Side-chain requirements of a nanobody interface with acylphosphatase

The starting design is a 112-residue nanobody (VHH) modelled against the helices and neighbouring strands of an acylphosphatase from Hyphomicrobiales. Residues are numbered sequentially along each chain, not by an antibody scheme. All structures and binding effects described here are computed, and none is measured in the laboratory.

Target sequence: MSVDLFAFHVRITGKVQGVSYRAWTRDEAVQLGLTGWVRNEGDGSVSALIVGTSKSTSAMLERLWDGPSGSKVRAVDPQAIILDRALDGFVIADTV

Starting nanobody: EVQLVESGGGLVQAGGSLRLSCVASGIDIEDRFLAWYRQPPGNERDWVATISKRGLYYADSVKGRFTVSRDNAKNTLYLQMNSLEPEDTATYYCWDQDTLIWGQGTLVTVSS

Co-folded model of the target and the binder:
Amino acid sequence: MSVDLFAFHVRITGKVQGVSYRAWTRDEAVQLGLTGWVRNEGDGSVSALIVGTSKSTSAMLERLWDGPSGSKVRAVDPQAIILDRALDGFVIADTV
Amino acid sequence: EVQLVESGGGLVQAGGSLRLSCVASGIDIEDRFLAWYRQPPGNERDWVATISKRGLYYADSVKGRFTVSRDNAKNTLYLQMNSLEPEDTATYYCWDQDTLIWGQGTLVTVSS
């Protein structure tokens, strides 16, 4: 049962750009053994894709509320997605 | 000892409703991060809904049809399922983040 993998696209809003939020997110995700990515969005939000077990993804969803010093998270909005290919590592992706 | 026991599953026609219950013992469910997952026959387990002290979250496939809630006095997590579709057929599990405990599941079968 613990081997099931889940994928979430997460939208994070608030004071989350220009405050090292993406670097913080990558570091937390790596600690939890997640794969995926994090990026800034043109509207000022941050998006992340997180892939892992129920334990690691749920832990990450809780941590995303914290953020680094200087951030102020207003919302964390996950959406489950179907992922049809393996991801390697956790990376900071280009702003779109 | 922590236990989560799901109930309320059964056979229902498309368009019908069911309410699932997850009775907890050994923990107090107030303010906890609790979730419903489901496993369709022959498929992997999918996330359905989460309740935490931060809010309520739903998979897109169930938004507007399912409602997660808790009754602290009865130490019970609920999943109200309305407008059921055959694609909702699955074994439904409740899950507690702090203990990592899964319930044993309750089967929901939606017939067309």

The binder's F33 in CDR1 lies on target S58 and E62, while its CDR3 residues W95, Q97 and L100, with framework W102, cover target S54, K55 and S58. From CDR2, R54 rests on target W65 and Y57 on target P78. Binder Y58 and D60 hydrogen-bond to target Q79. Elsewhere in the framework, Y37 meets target F6, W47 meets target F8 and A80, and R45 forms a salt bridge with target D4.

Each variant is made from, and compared with, the best design so far, called the reference. All mutations are in the binder.

Y57K is inferior to the starting design by the score. The tyrosine lies against target P78, a common pairing of an aromatic face with a proline ring. Lysine is flexible and charged, with no such face, and the model cannot place the variant with confidence.

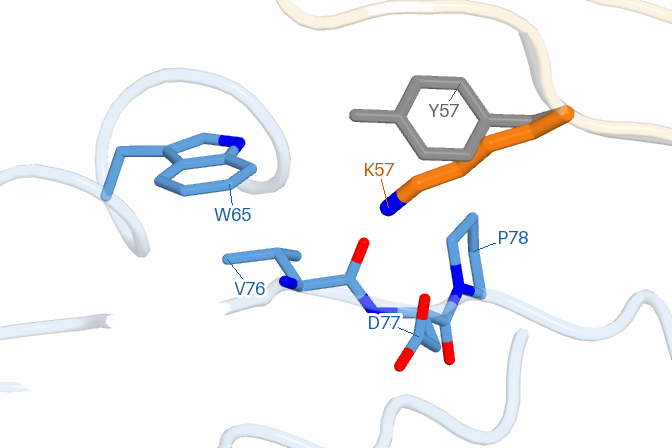
Y57K laid onto the earlier pose near target W65, V76, D77 and P78, with the old side chain gray, the new one orange and target residues blue. These views use one predicted model apiece and draw its polar contacts as dashes; only those that persist from model to model count as bonds in the text.

Y57G is also expected to reduce affinity. Glycine leaves no side chain to cover target P78 and loosens the backbone, and again no reliable pose emerges. Since removing the ring is unfavourable without adding a charge, the ring itself probably matters.

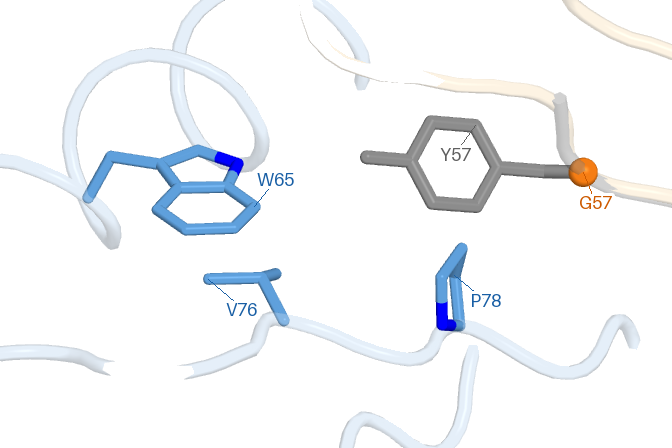
Y57G laid onto the earlier pose, with target W65, V76 and P78.

W95R scores below the reference. The broad indole of W95 spans target S54, K55 and S58, whereas the arginine variant has no dependable placement. Losing that surface and bringing a positive charge near target K55 are both plausible causes.

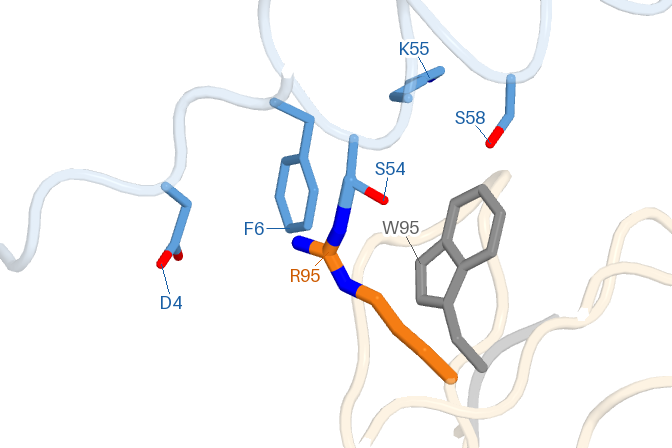
W95R with target D4, F6, S54, K55 and S58.

F33H together with Y58N is expected to reduce affinity. Histidine puts a more polar ring where F33 meets target S58 and E62, and asparagine shortens the residue whose backbone bond holds target Q79. The resulting pose is uncertain, and the blame cannot be assigned to either mutation.

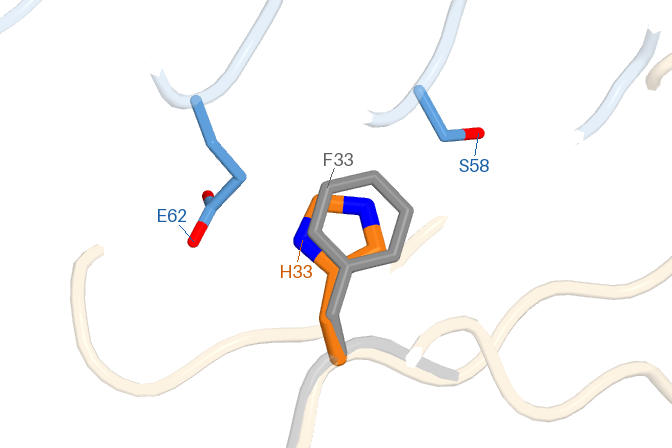
F33H laid onto the earlier pose, with target S58 and E62.

Q97F is superior by the score and becomes the reference. Glutamine meets only target S58. Phenylalanine keeps that contact, extends to target F6, F8 and S54, and makes a backbone hydrogen bond with S54. The pose shifts as well: binder F33 reaches target L61, W47 reaches Q79, and S52 hydrogen-bonds to E62. In exchange, binder Y37 leaves target F6, W47 leaves F8, and W95 stops packing on S54. The likely benefit is that one ring now joins the target's aromatic strand residues to the adjacent helix.

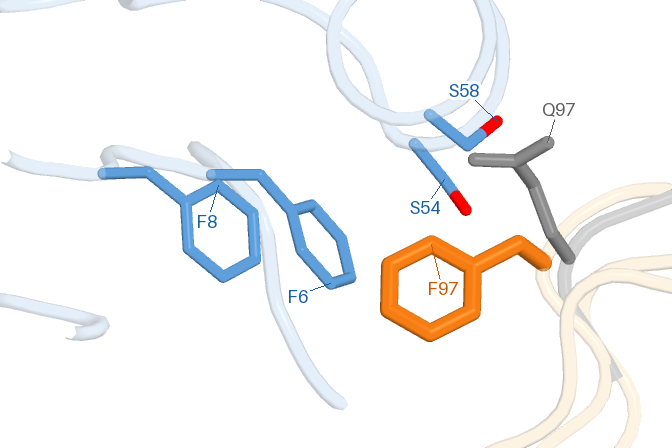
Q97F with the old binder laid onto the new pose, beside target F6, F8, S54 and S58.

R32K is expected to enhance affinity and is carried forward alongside Q97F. Both side chains at this CDR1 position are positive, and neither touches the target consistently. The only change noted at the interface is the loss of a salt bridge between binder D98 and target K55, so the contacts do not explain the gain.

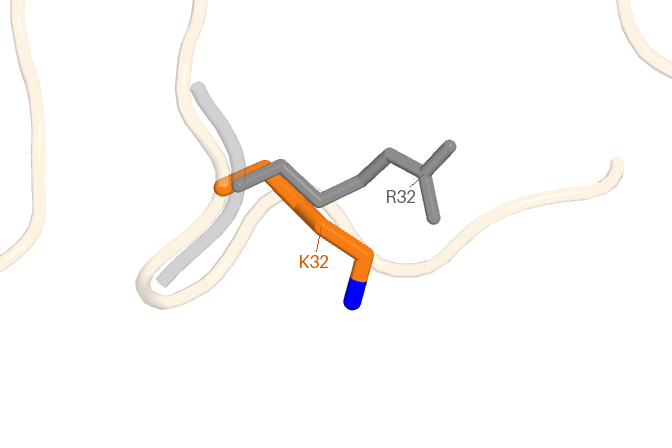
R32K, with no target residue close enough to be drawn.

Y58R is far inferior by the score. The backbone hydrogen bond to target Q79 survives, leaving no lost contact to account for the drop. The tyrosine side chain may support the binder's own structure around CDR2, though this is conjecture.

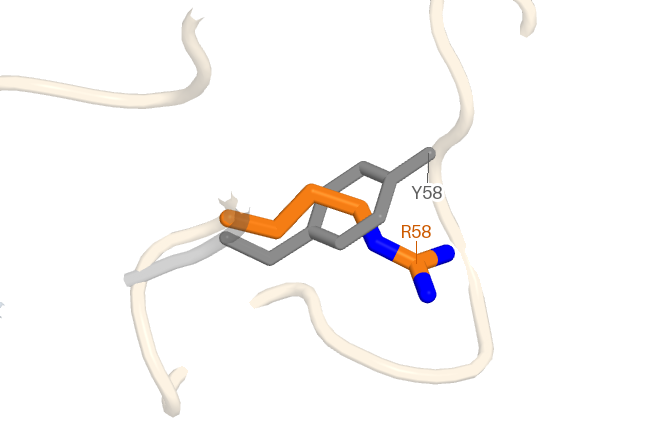
Y58R, with no target residue near enough to appear.

With D98Y, affinity is expected to fall sharply. The aspartate in CDR3 only grazes target K55, whereas tyrosine packs against it, and binder W95 loses a hydrogen bond to target S54. In this background, the added packing may come at the cost of a small disturbance to the loop.

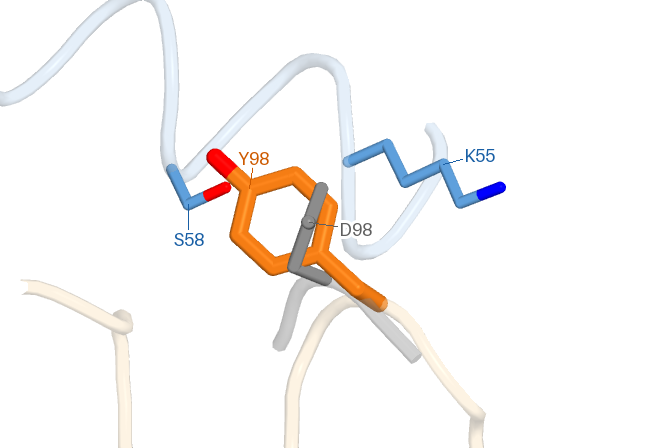
D98Y beside target K55 and S58.

G55A combined with T99N is superior by the score, and both mutations enter the reference. Glycine 55 in CDR2 has no stable contact, but the methyl group of alanine rests on target W65. Position 99 makes no lasting contact as either threonine or asparagine. Binder W95 regains its packing on target S54, while R54 loses its packing on target E62. The new nonpolar contact is an attractive explanation, but neither mutation is tested alone.

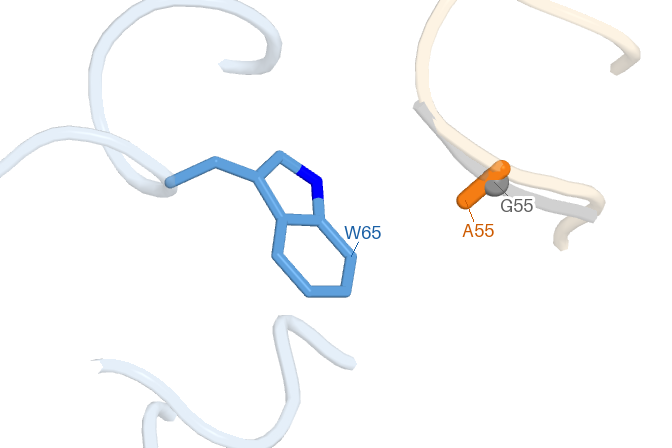
G55A next to target W65.

F33L with F97Y is expected to reduce affinity greatly. Leucine keeps target S58 and E62 but no longer reaches L61. Tyrosine keeps target S54 and S58 but loses F6, F8 and the backbone hydrogen bond, perhaps because its hydroxyl is poorly suited to a nonpolar site. Binder W47 returns to target F8, and framework E44 loses a contact with target I82. Both mutated positions give up hydrophobic packing, and their effects cannot be separated.

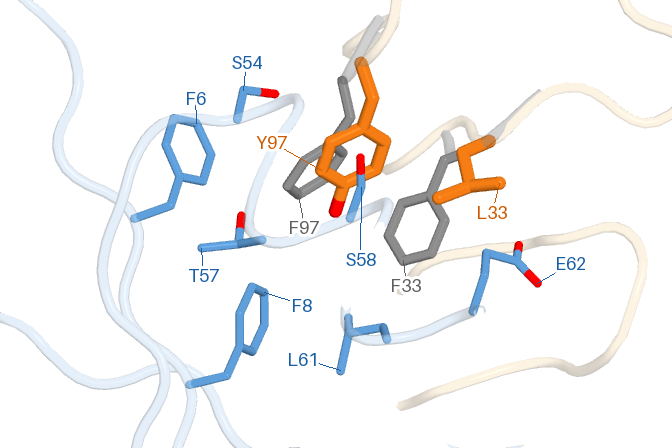
F97Y and F33L among target F6, F8, S54, T57, S58, L61 and E62.

Y57L falls far below the reference by the score. By this stage Y57 both packs on target P78 and hydrogen-bonds to target W65. Leucine is hydrophobic but has neither ring nor hydroxyl, and the model finds no convincing pose. Taken with the lysine and glycine variants, this suggests a need for tyrosine's particular shape and chemistry.

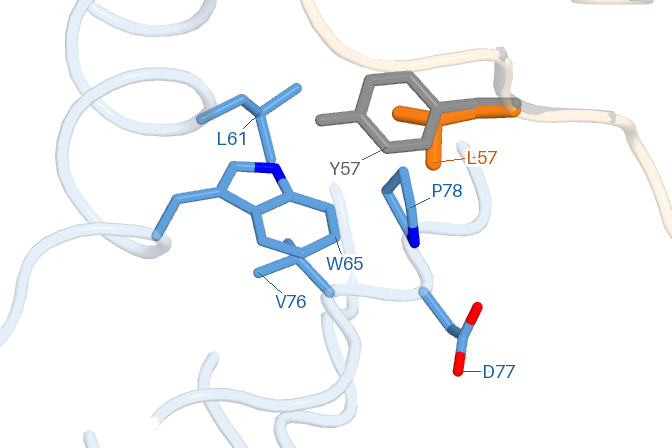
Y57L laid onto the earlier pose, with target L61, W65, V76, D77 and P78.

A55I is expected to bring a large reduction in affinity. Alanine fits against target W65, but with isoleucine the placement of the binder becomes unreliable. Glycine and alanine are both accommodated here, so a bulky, β-branched side chain probably crowds the target or strains the CDR2 turn.

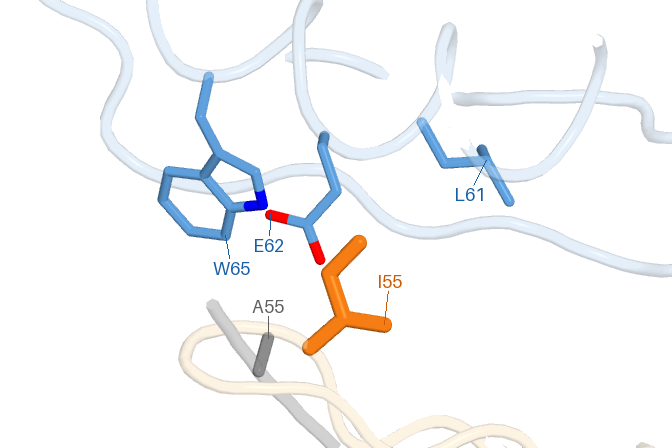
A55I near target L61, E62 and W65.

F97I is markedly inferior by the score. Isoleucine contacts target S54, K55 and S58 on the helix, but loses F6, F8 and the backbone hydrogen bond to S54. Binder F33 also leaves target L61, and E44 leaves I82. New contacts from binder W47 to target F8, R54 to E62 and D98 to K55 do not compensate. Hydrophobicity alone appears insufficient without the reach of the phenyl ring.

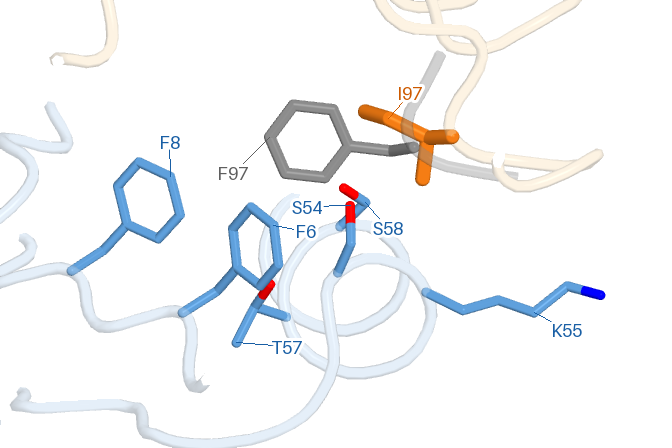
F97I with target F6, F8, S54, K55, T57 and S58.

For F33W, the expected reduction in affinity is large. Tryptophan meets the same target residues as phenylalanine, namely S58, L61 and E62, and binder R54 gains packing on E62. However, binder S52 loses its hydrogen bond to target E62, and F97 comes away from target F8. The larger ring seems to unsettle its neighbours without reaching anything new.

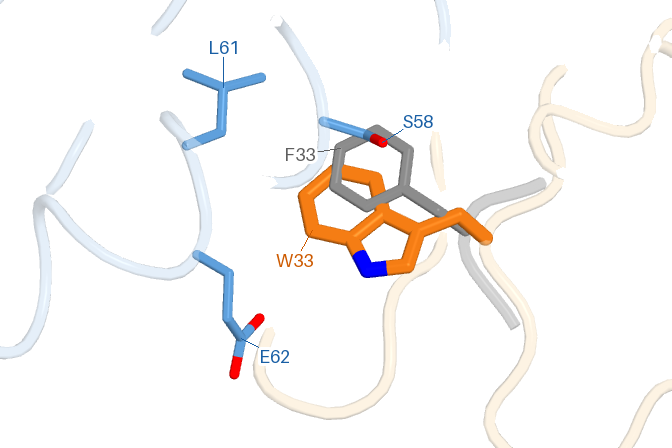
F33W against target S58, L61 and E62.

F97N is inferior by the score, though less severely than F97I. Asparagine hydrogen-bonds to target S54 and S58 and still packs on S54, but it does not reach F6 or F8. Binder F33 loses target E62, and E44 loses I82. Polar bonds to the serines may recover part of what the ring provides, but they do not replace it.

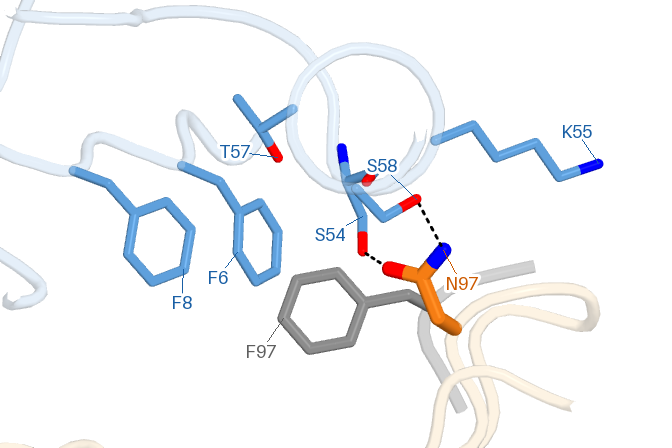
F97N with target F6, F8, S54, K55, T57 and S58.

E30K with D98Y is about level with the reference by the score, and the pair is not adopted. Position 30 reverses its charge but has no persistent target contact in either form. Aspartate 98 brushes target K55 and S58, and tyrosine does little more, adding a light touch on A59. D98Y alone was strongly unfavourable in an earlier reference. The difference could stem from E30K or from the intervening G55A and T99N, and the contacts do not say which.

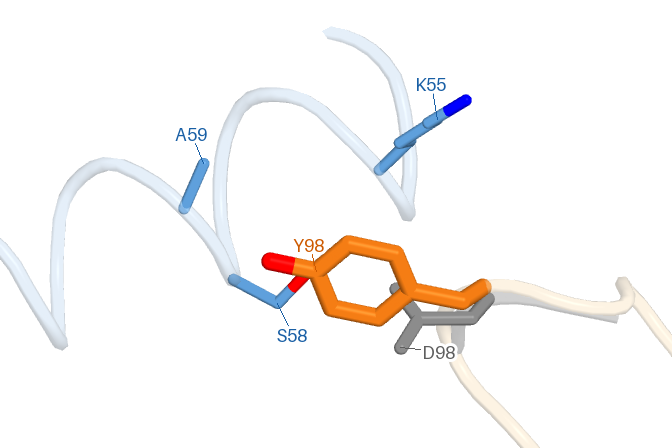
D98Y near target K55, S58 and A59.

Y57R together with F97L is expected to reduce affinity substantially. The pair removes the tyrosine that holds target W65 and P78 and the phenylalanine that spans target F6, F8, S54 and S58, and no trustworthy pose remains. This agrees with the other substitutions at both positions, although the share of each is unknown.

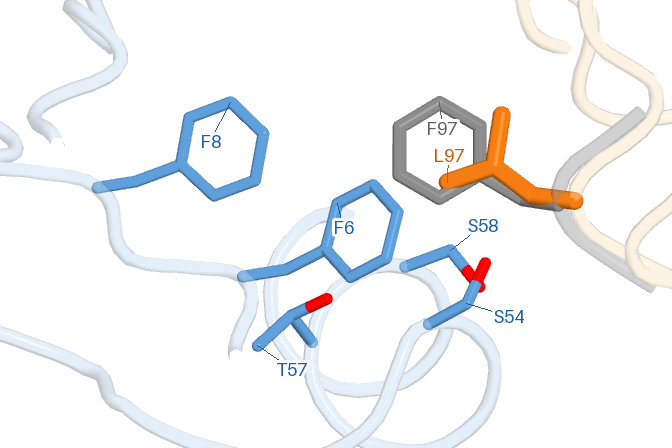
F97L laid onto the earlier pose, with target F6, F8, S54, T57 and S58.

The best design overall carries R32K, G55A, Q97F and T99N. It is far superior to the starting design by the score, and its interface is predicted with confidence.

Final nanobody: EVQLVESGGGLVQAGGSLRLSCVASGIDIEDKFLAWYRQPPGNERDWVATISKRALYYADSVKGRFTVSRDNAKNTLYLQMNSLEPEDTATYYCWDFDNLIWGQGTLVTVSS

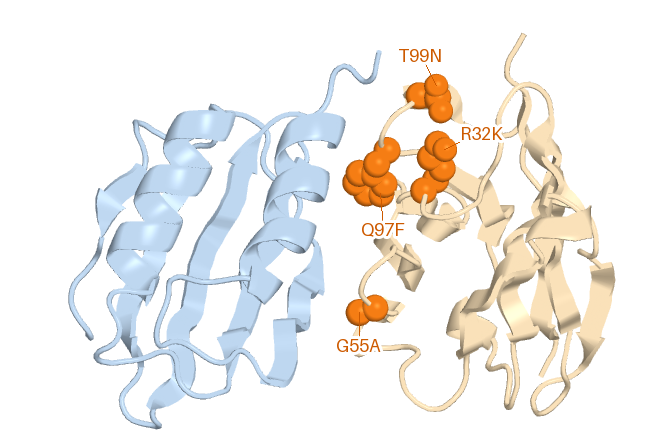
The whole final complex, with the target pale blue, the binder pale orange and the side chains that differ from the start as orange spheres.

Against this target, the predictions favor aromatic side chains of the appropriate size at several binder positions. Phenylalanine at 97 links target F6 and F8 to S54 and S58, and tryptophan at 95 packs on F6 and S54 while hydrogen-bonding to S54. Phenylalanine at 33 covers target S58, L61 and E62. Tyrosine at 57 engages target P78 and W65, and a small residue at 55, preferably alanine on the evidence of a paired change, sits beside W65. Tyrosine is also favored at binder 58, whose backbone bond joins binder D60 in holding target Q79. In the final model, binder S52 hydrogen-bonds to target E62, R54 forms salt bridges with E62 and D66, W47 packs on Q79 and A80, and E44 packs on I82, although none of these binder residues is varied.

The predictions disfavor replacing the rings at binder 57, 58 and 95 with positively charged side chains, using aliphatic residues at 57 or 97 or a small polar one at 97, and adding bulk at 33 or 55. They favor keeping each ring matched to its site, since extra size or an extra contact does not by itself improve a design.